Side-chain substitutions in a minibinder for a gamma-glutamylcyclotransferase family protein

The target was a gamma-glutamylcyclotransferase family protein from Desulfovibrionaceae: MHRKHAVFVYGTLKRGLSNHFFLREARFLGQAQTVERYALYEDEIPLVTRSQAVSPIQGEVYEVSEKILHHLDVLEQHPEFYRRELVQVQLEDGSRREAWLYFSPEPKGALLPEGVWPRPSQAGEA

The starting design was an 81-residue minibinder: MLEELERELKENSGMSPKEILSAFLAVIEANKSRMTKEIYESFQASHDLLKYFVEVKGVSDPEKIAFRVRPYLKRMKEYLQ

Computed backbone of the complex, before any changes:
């Protein structure tokens, strides 16, 4: 009876990063990128906007329960601040599926034109 | 109060998870009159979720809590401007 959802994460919820524990009971579905182009910024933490079509965004897809989705909604302060929307993502095996992505309403911070956070050179040093 | 907590979290002041959450709640309440009901409740809910993870799910690393609270404080400060 419990509905499952797919969530695409591109920031601190990713494996090995600070907020991943919110997804510890979720099922990892794979590495992925968005099919459409969006803008990824870094303002101490990453955020994605629809404000400009810059690049596919790189990230991870998880299958989450309705309980975990509610926790993520609270964590992201949806819908008062970030709003989740369904987007198409492409997994490493080439398959496509819909997944929730939390969008910031406005750009903030430095644009990351390659759509990857953390930046590869900084990730090795952090 | 808000800026003071921001500074304490940046400086790794040695606060426990419970101390961080108590301070975060105090900041939310101190600024309640400058928020809509919906914005106030969203910060309250975020605090309560973090508290649930500390008290029920056993999160004991203060940095996991501080890492989440720092962006909330920045978001609140920008909202209040």
């Amino acid at each position: 009876m419990h509905r499952k959802h797919a969530v695409f994460v591109y920031g601190t919820l990713k494996r090995g990063l600070s907020n991943h524990f919110f997804l510890r009971e979720a099922r990892f579905l794979g590495q992925a990128q968005t099919v459409e182009r969006y803008a990824l910024y870094e303002d101490e933490i990453p955020l994605v906007t629809r404000s400009q079509a810059v690049s596919p965004i790189q990230g991870e897809v998880y299958e989450v329960s309705e309980k975990i989705l509610h926790h993520l909604d609270v964590l992201e302060q949806h819908p008062e601040f970030y709003r989740r929307e369904l987007v198409q993502v492409q997994l490493e095996d080439g398959s496509r599926r819909e997944a929730w992505l939390y969008f910031s309403p406005e750009p903030k911070g430095a644009l990351l034109p390659e759509g990857v956070w953390p930046r590869p050179s900084q990730a090795g040093e952090a | 109060m808000l800026e003071e907590l921001e500074r304490e979290l940046k400086e790794n002041s040695g606060m426990s998870p419970k101390e961080i959450l108590s301070a975060f709640l105090a900041v939310i309440e101190a600024n309640k009159s400058r928020m809509t009901k919906e914005i106030y409740e969203s910060f309250q809910a975020s605090h309560d979720l973090l508290k649930y993870f500390v008290e029920v799910k056993g999160v004991s690393d203060p940095e996991k809590i501080a890492f989440r609270v720092r962006p909330y404080l920045k978001r609140m400060k920008e909202y209040l401007q």

The site on the target had a hydrophobic patch formed by Phe21, Phe22, Val74 and Leu75, and a second aromatic surface at Phe81 and Tyr82. Polar and charged target residues, including Asn19, Glu25, Gln77 and Glu80, also lined it. The binder met this surface mainly with its third and fourth helices.

All structures and outcomes here were computed, and none was confirmed by experiment. Each mutant was made from, and compared with, the parent sequence, meaning the best design up to that point.

1. S46Y replaced a serine in binder helix 3 that hydrogen-bonded to the backbone of target Val74. The prediction classed this mutant as strongly affinity-reducing, and it was dropped. Tyrosine lay against target Val74 and Leu75 without the hydrogen bond, and binder Leu49 lost touch with Leu75. The ring was probably too bulky for so close an approach.

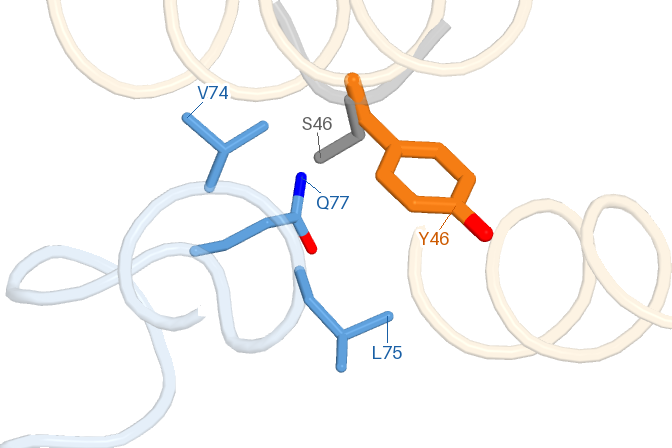
S46Y, with the old side chain in gray, the new one in orange, and target Val74, Leu75 and Gln77 in blue. The close-ups each come from a single predicted structure, whose polar contacts are dashed; the text counts only contacts that most of the models share.

2. E38R reversed the charge of a helix 3 residue that only grazed target Glu80. For binding, the substitution was predicted to be beneficial, and this mutant became the parent sequence. Arginine settled against Glu80, while binder Arg75 gained a hydrogen bond to the backbone of target Glu76. A long, positive side chain likely suited the acidic neighbour better than another acid did.

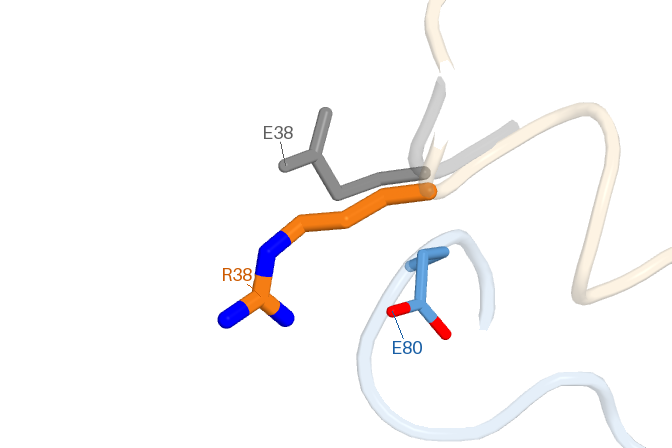
E38R beside target Glu80.

3. A30G removed a methyl group from binder helix 2, at a position with no lasting target contact. Computed affinity stayed at about the level of the parent sequence, which was kept. Glycine made no steady contact either, so the position probably lay too far from the interface to matter much.

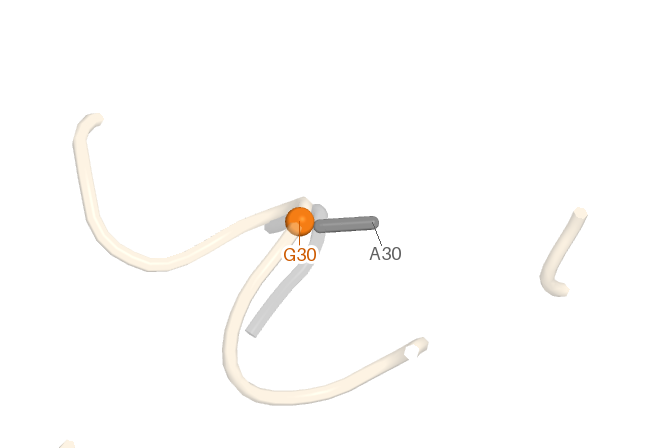
A30G, with no target residue near enough to be drawn.

4. Y52N changed a helix 3 tyrosine that hydrogen-bonded to target Lys67. The mutant's affinity was estimated to be far below that of the parent sequence, so tyrosine stayed. Asparagine found no stable partner, binder Phe53 came away from target His71, and binder Lys64 from target Phe21. Beyond its hydrogen bond, the large ring may have helped seat this end of the interface.

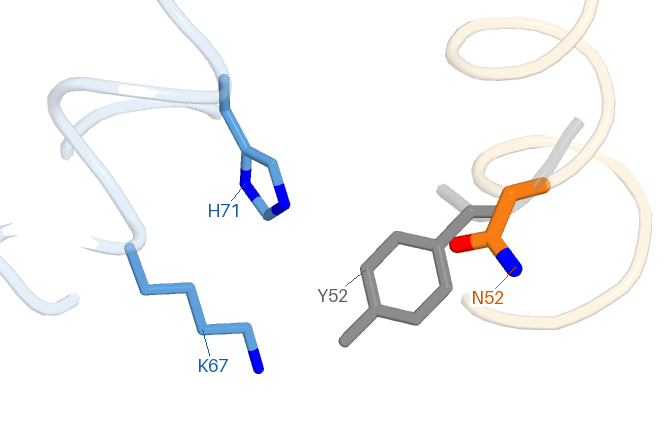
Y52N with target Lys67 and His71.

5. S46N put an amide in place of the binder hydroxyl that bonded to the backbone of target Val74. With this substitution the target was expected to be held more weakly, and it was set aside. Asparagine preserved the bond and added packing against Val74, but binder Leu49 lost its contact with target Phe22. Even modest extra bulk seemed to disturb the neighbours.

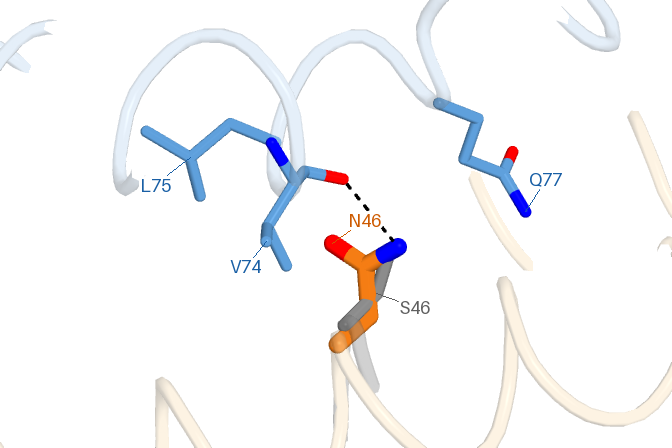
S46N with target Val74, Leu75 and Gln77.

6. R38H exchanged the binder's new arginine, which rested against target Glu80. The mutant showed reduced binding in the prediction, and arginine was retained. Histidine hardly reached Glu80. Being shorter and mostly uncharged at neutral pH, it was presumably a poorer partner for a carboxylate.

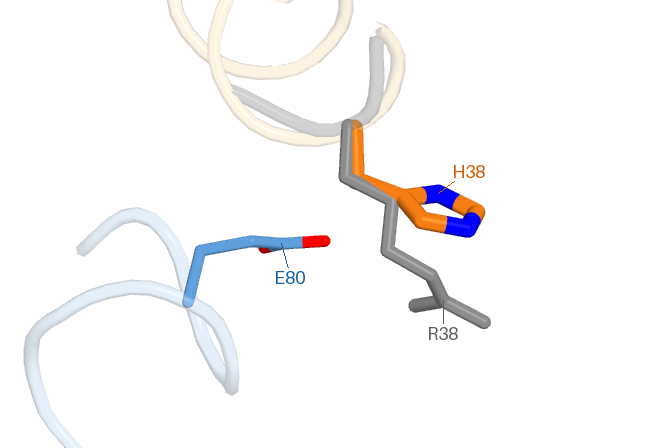
R38H beside target Glu80.

7. K57I replaced a helix 3 lysine that formed a salt bridge with target Glu25 while sitting near the like charge of target Lys67. The computed verdict was affinity-reducing, leaving the parent sequence unchanged. Isoleucine merely brushed target Arg24. Losing the salt bridge may have cost more than was gained by relieving the repulsion.

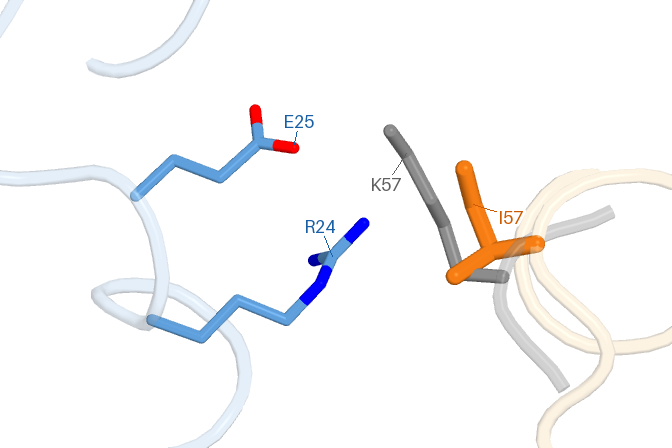
K57I with target Arg24 and Glu25.

8. R68F placed an aromatic ring in binder helix 4, where arginine leaned on target Leu75. As far as modelled binding went, this was detrimental, and it was not carried forward. Phenylalanine touched target Asn19, Phe21 and Phe22 as well as Leu75. The broader contact did not explain the decline, though the position may have preferred a polar group.

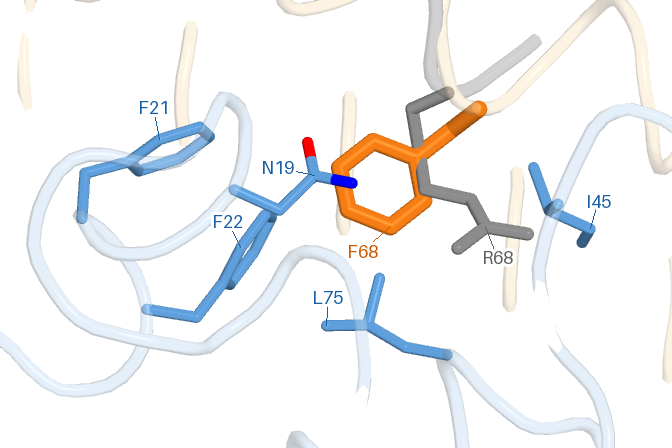
R68F among target Asn19, Phe21, Phe22, Ile45 and Leu75.

9. L49M altered a helix 3 leucine nestled among target Phe22, His71, Val74 and Leu75. Predicted affinity decreased sharply relative to the parent sequence, so leucine remained. Methionine touched the same residues, leaving no explanation in the contacts alone. A branched, less flexible side chain possibly fitted this hydrophobic patch more snugly.

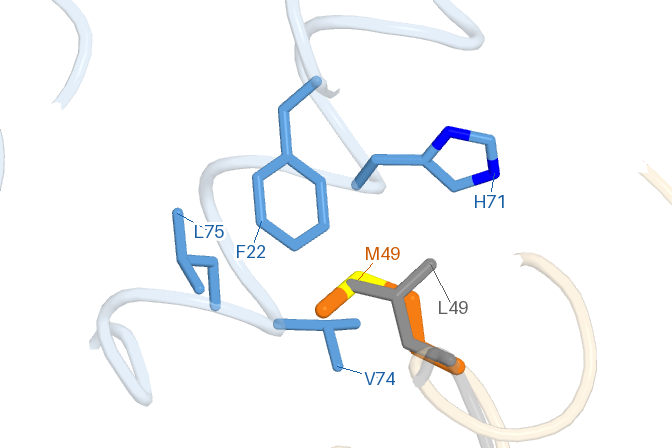
L49M among target Phe22, His71, Val74 and Leu75.

10. S46G removed the binder side chain that hydrogen-bonded to the backbone of target Val74. The mutant was expected to hold the target about equally tightly, and serine was kept. Glycine scarcely met Val74, but binder Tyr72 picked up a hydrogen bond to that backbone. Taken with the tyrosine and asparagine mutants, this suggested that small size mattered more at position 46 than the hydroxyl did.

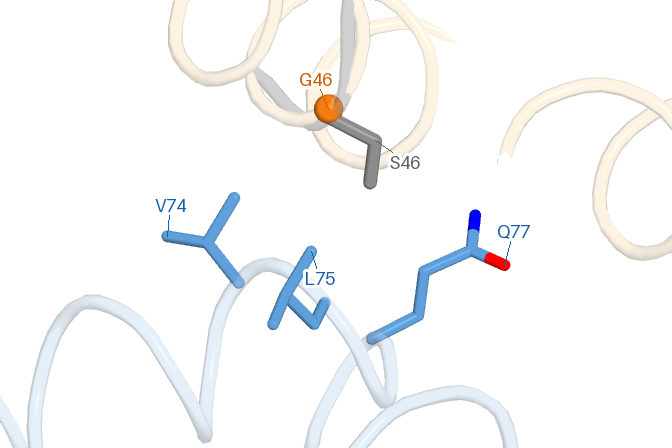
S46G with target Val74, Leu75 and Gln77.

11. R68Q swapped the helix 4 arginine lying against target Leu75 for a neutral amide. The mutant showed improved predicted binding and became the parent sequence, carrying E38R+R68Q. Glutamine kept the Leu75 contact and added a hydrogen bond to target Asn19. That polar pairing, which a phenylalanine side chain could not offer, plausibly accounted for the gain.

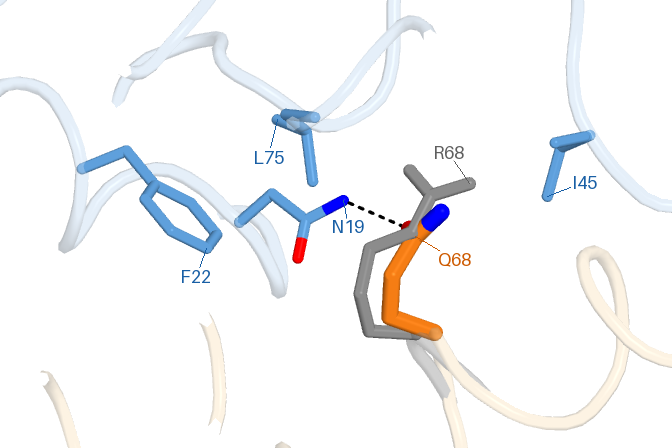
R68Q among target Asn19, Phe22, Ile45 and Leu75.

12. L50I moved the branch point of a helix 3 residue in only faint contact with target Phe22. The prediction rated it strongly affinity-reducing, and it was discarded. Isoleucine had no consistent target contact, binder Tyr52 lost its bond to target Lys67, and binder Phe67 left target Asn19. These shifts hardly explained so large a drop. Leucine may have supported the binder's own helix packing.

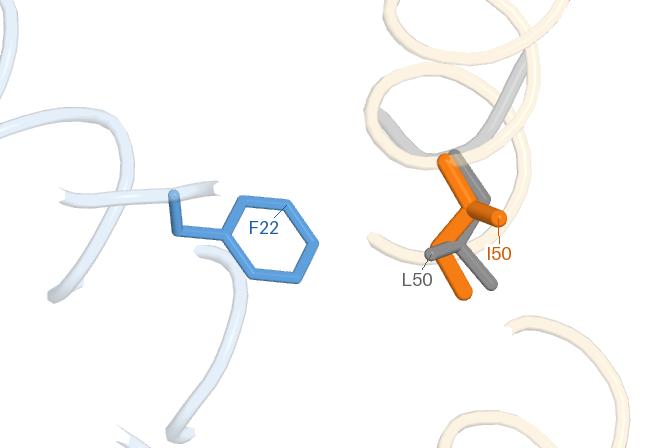
L50I near target Phe22.

13. P71V replaced a helix 4 proline that sat against target Ile45. For binding, the substitution was computed to be neutral, and proline stayed. Valine covered Ile45 too, suggesting that either compact nonpolar side chain would serve. Binder Tyr52 again lost its bond to target Lys67, so that bond alone probably did not explain the value of the tyrosine.

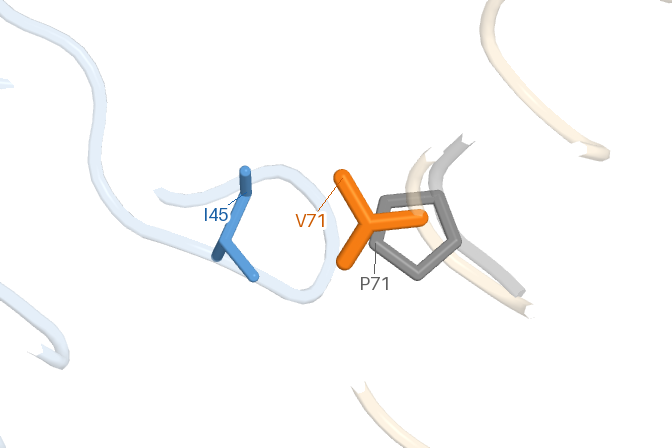
P71V beside target Ile45.

14. F67K introduced a charge in helix 4, where phenylalanine touched target Thr12, Ser18 and Asn19. Modelled affinity was roughly maintained, and the parent sequence stood. Lysine kept only the Ser18 contact, while binder Arg70 gained a salt bridge with target Glu44. Either the ring contributed little against these polar loop residues, or gains elsewhere offset its loss.

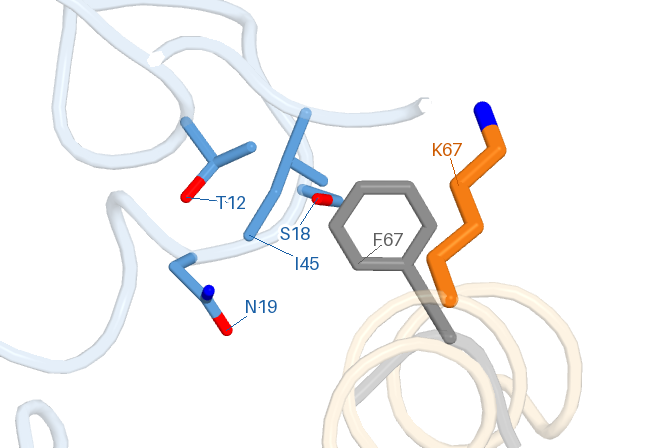
F67K with target Thr12, Ser18, Asn19 and Ile45.

15. F53T changed a helix 3 phenylalanine in contact with target Phe21, Phe22 and His71. Affinity was estimated to be lower than that of the parent sequence, so the ring was retained. Threonine still reached both target phenylalanines but not His71, and binder Lys57 lost its salt bridge with target Glu25. A small polar residue likely covered this aromatic cluster less well.

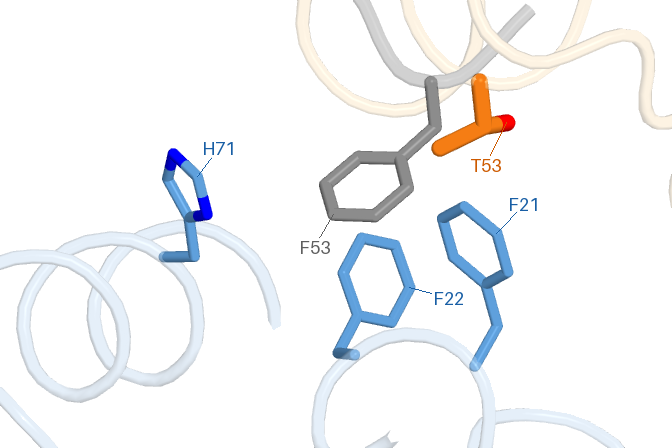
F53T with target Phe21, Phe22 and His71.

16. S42H enlarged a helix 3 serine that touched target Glu80. With histidine in place, the target was predicted to be held about as tightly, and the substitution was not adopted. Histidine lay against target Gln77 and Glu80 and hydrogen-bonded to the latter. There was apparently room for it, but the new polar contacts may only have repaid the cost of displacing water.

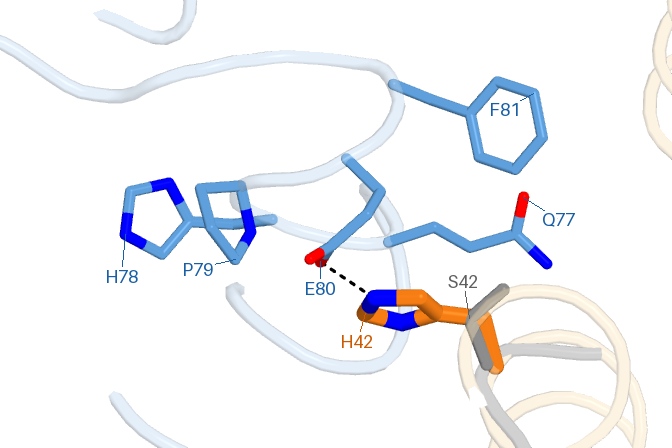
S42H with target Gln77, His78, Pro79, Glu80 and Phe81.

17. F43T replaced a helix 3 phenylalanine resting on target Gln77 and Phe81. The mutant showed greatly reduced computed binding and was dropped. Threonine hydrogen-bonded to Gln77 but gave up Phe81, and binder Arg75 lost contact with target Tyr82. The hydrogen bond seemed a poor exchange for aromatic packing.

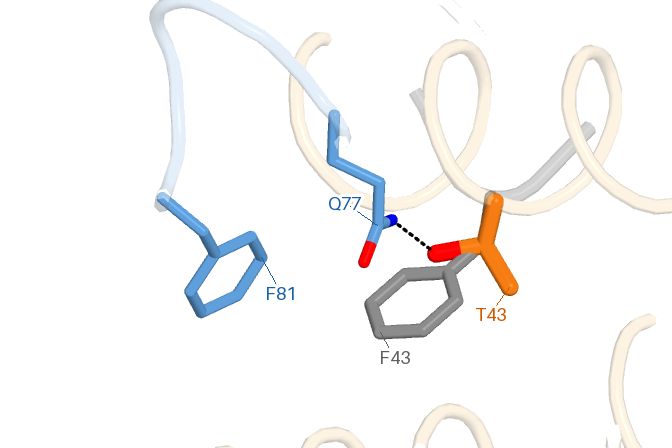
F43T with target Gln77 and Phe81.

18. F67R put arginine in place of the binder ring that lay across target Thr12, Ser18 and Asn19. The prediction classed it as affinity-neutral, and phenylalanine remained. Like lysine, arginine retained only the Ser18 contact, and binder Arg70 again paired with target Glu44. The position appeared to accept a long positive side chain as readily as a ring.

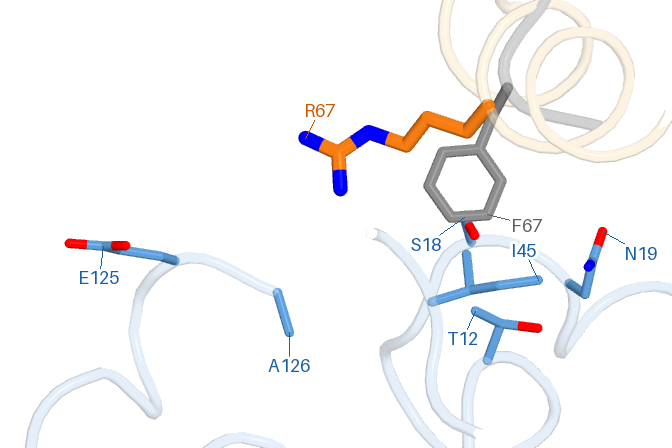
F67R with target Thr12, Ser18, Asn19, Ile45, Glu125 and Ala126.

The best design overall carried E38R+R68Q. It was predicted to bind far better than the starting design, and its interface was modelled with confidence.

Its sequence was: MLEELERELKENSGMSPKEILSAFLAVIEANKSRMTKRIYESFQASHDLLKYFVEVKGVSDPEKIAFQVRPYLKRMKEYLQ

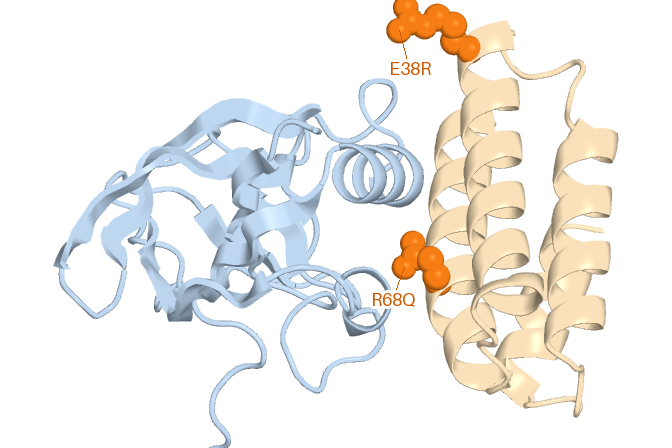
The final complex, with the target in pale blue, the binder in pale orange, and the side chains changed by E38R+R68Q as orange spheres.

For this target, the predictions favored an interface carried by large, well-fitted side chains on binder helix 3: Phe43 against target Gln77 and Phe81, Leu49 in the patch around target Phe22 and Leu75, Phe53 on target Phe21, Phe22 and His71, and Tyr52 beside target Lys67. Around that core they favored matched polar partners, with binder Arg38 forming a salt bridge to target Glu80 in the final model, binder Lys57 pairing with target Glu25, and binder Gln68 hydrogen-bonding to target Asn19. Binder position 46 did best when small, as serine or glycine, while positions 30, 42, 67 and 71 tolerated the substitutions tried.

The predictions disfavored adding bulk at binder position 46, trading the rings at 43, 52 or 53 for small polar residues, removing the positive charge at 38 or 57, and placing phenylalanine at 68. They also favored keeping leucine at 49 and 50, where even conservative substitutions were very costly.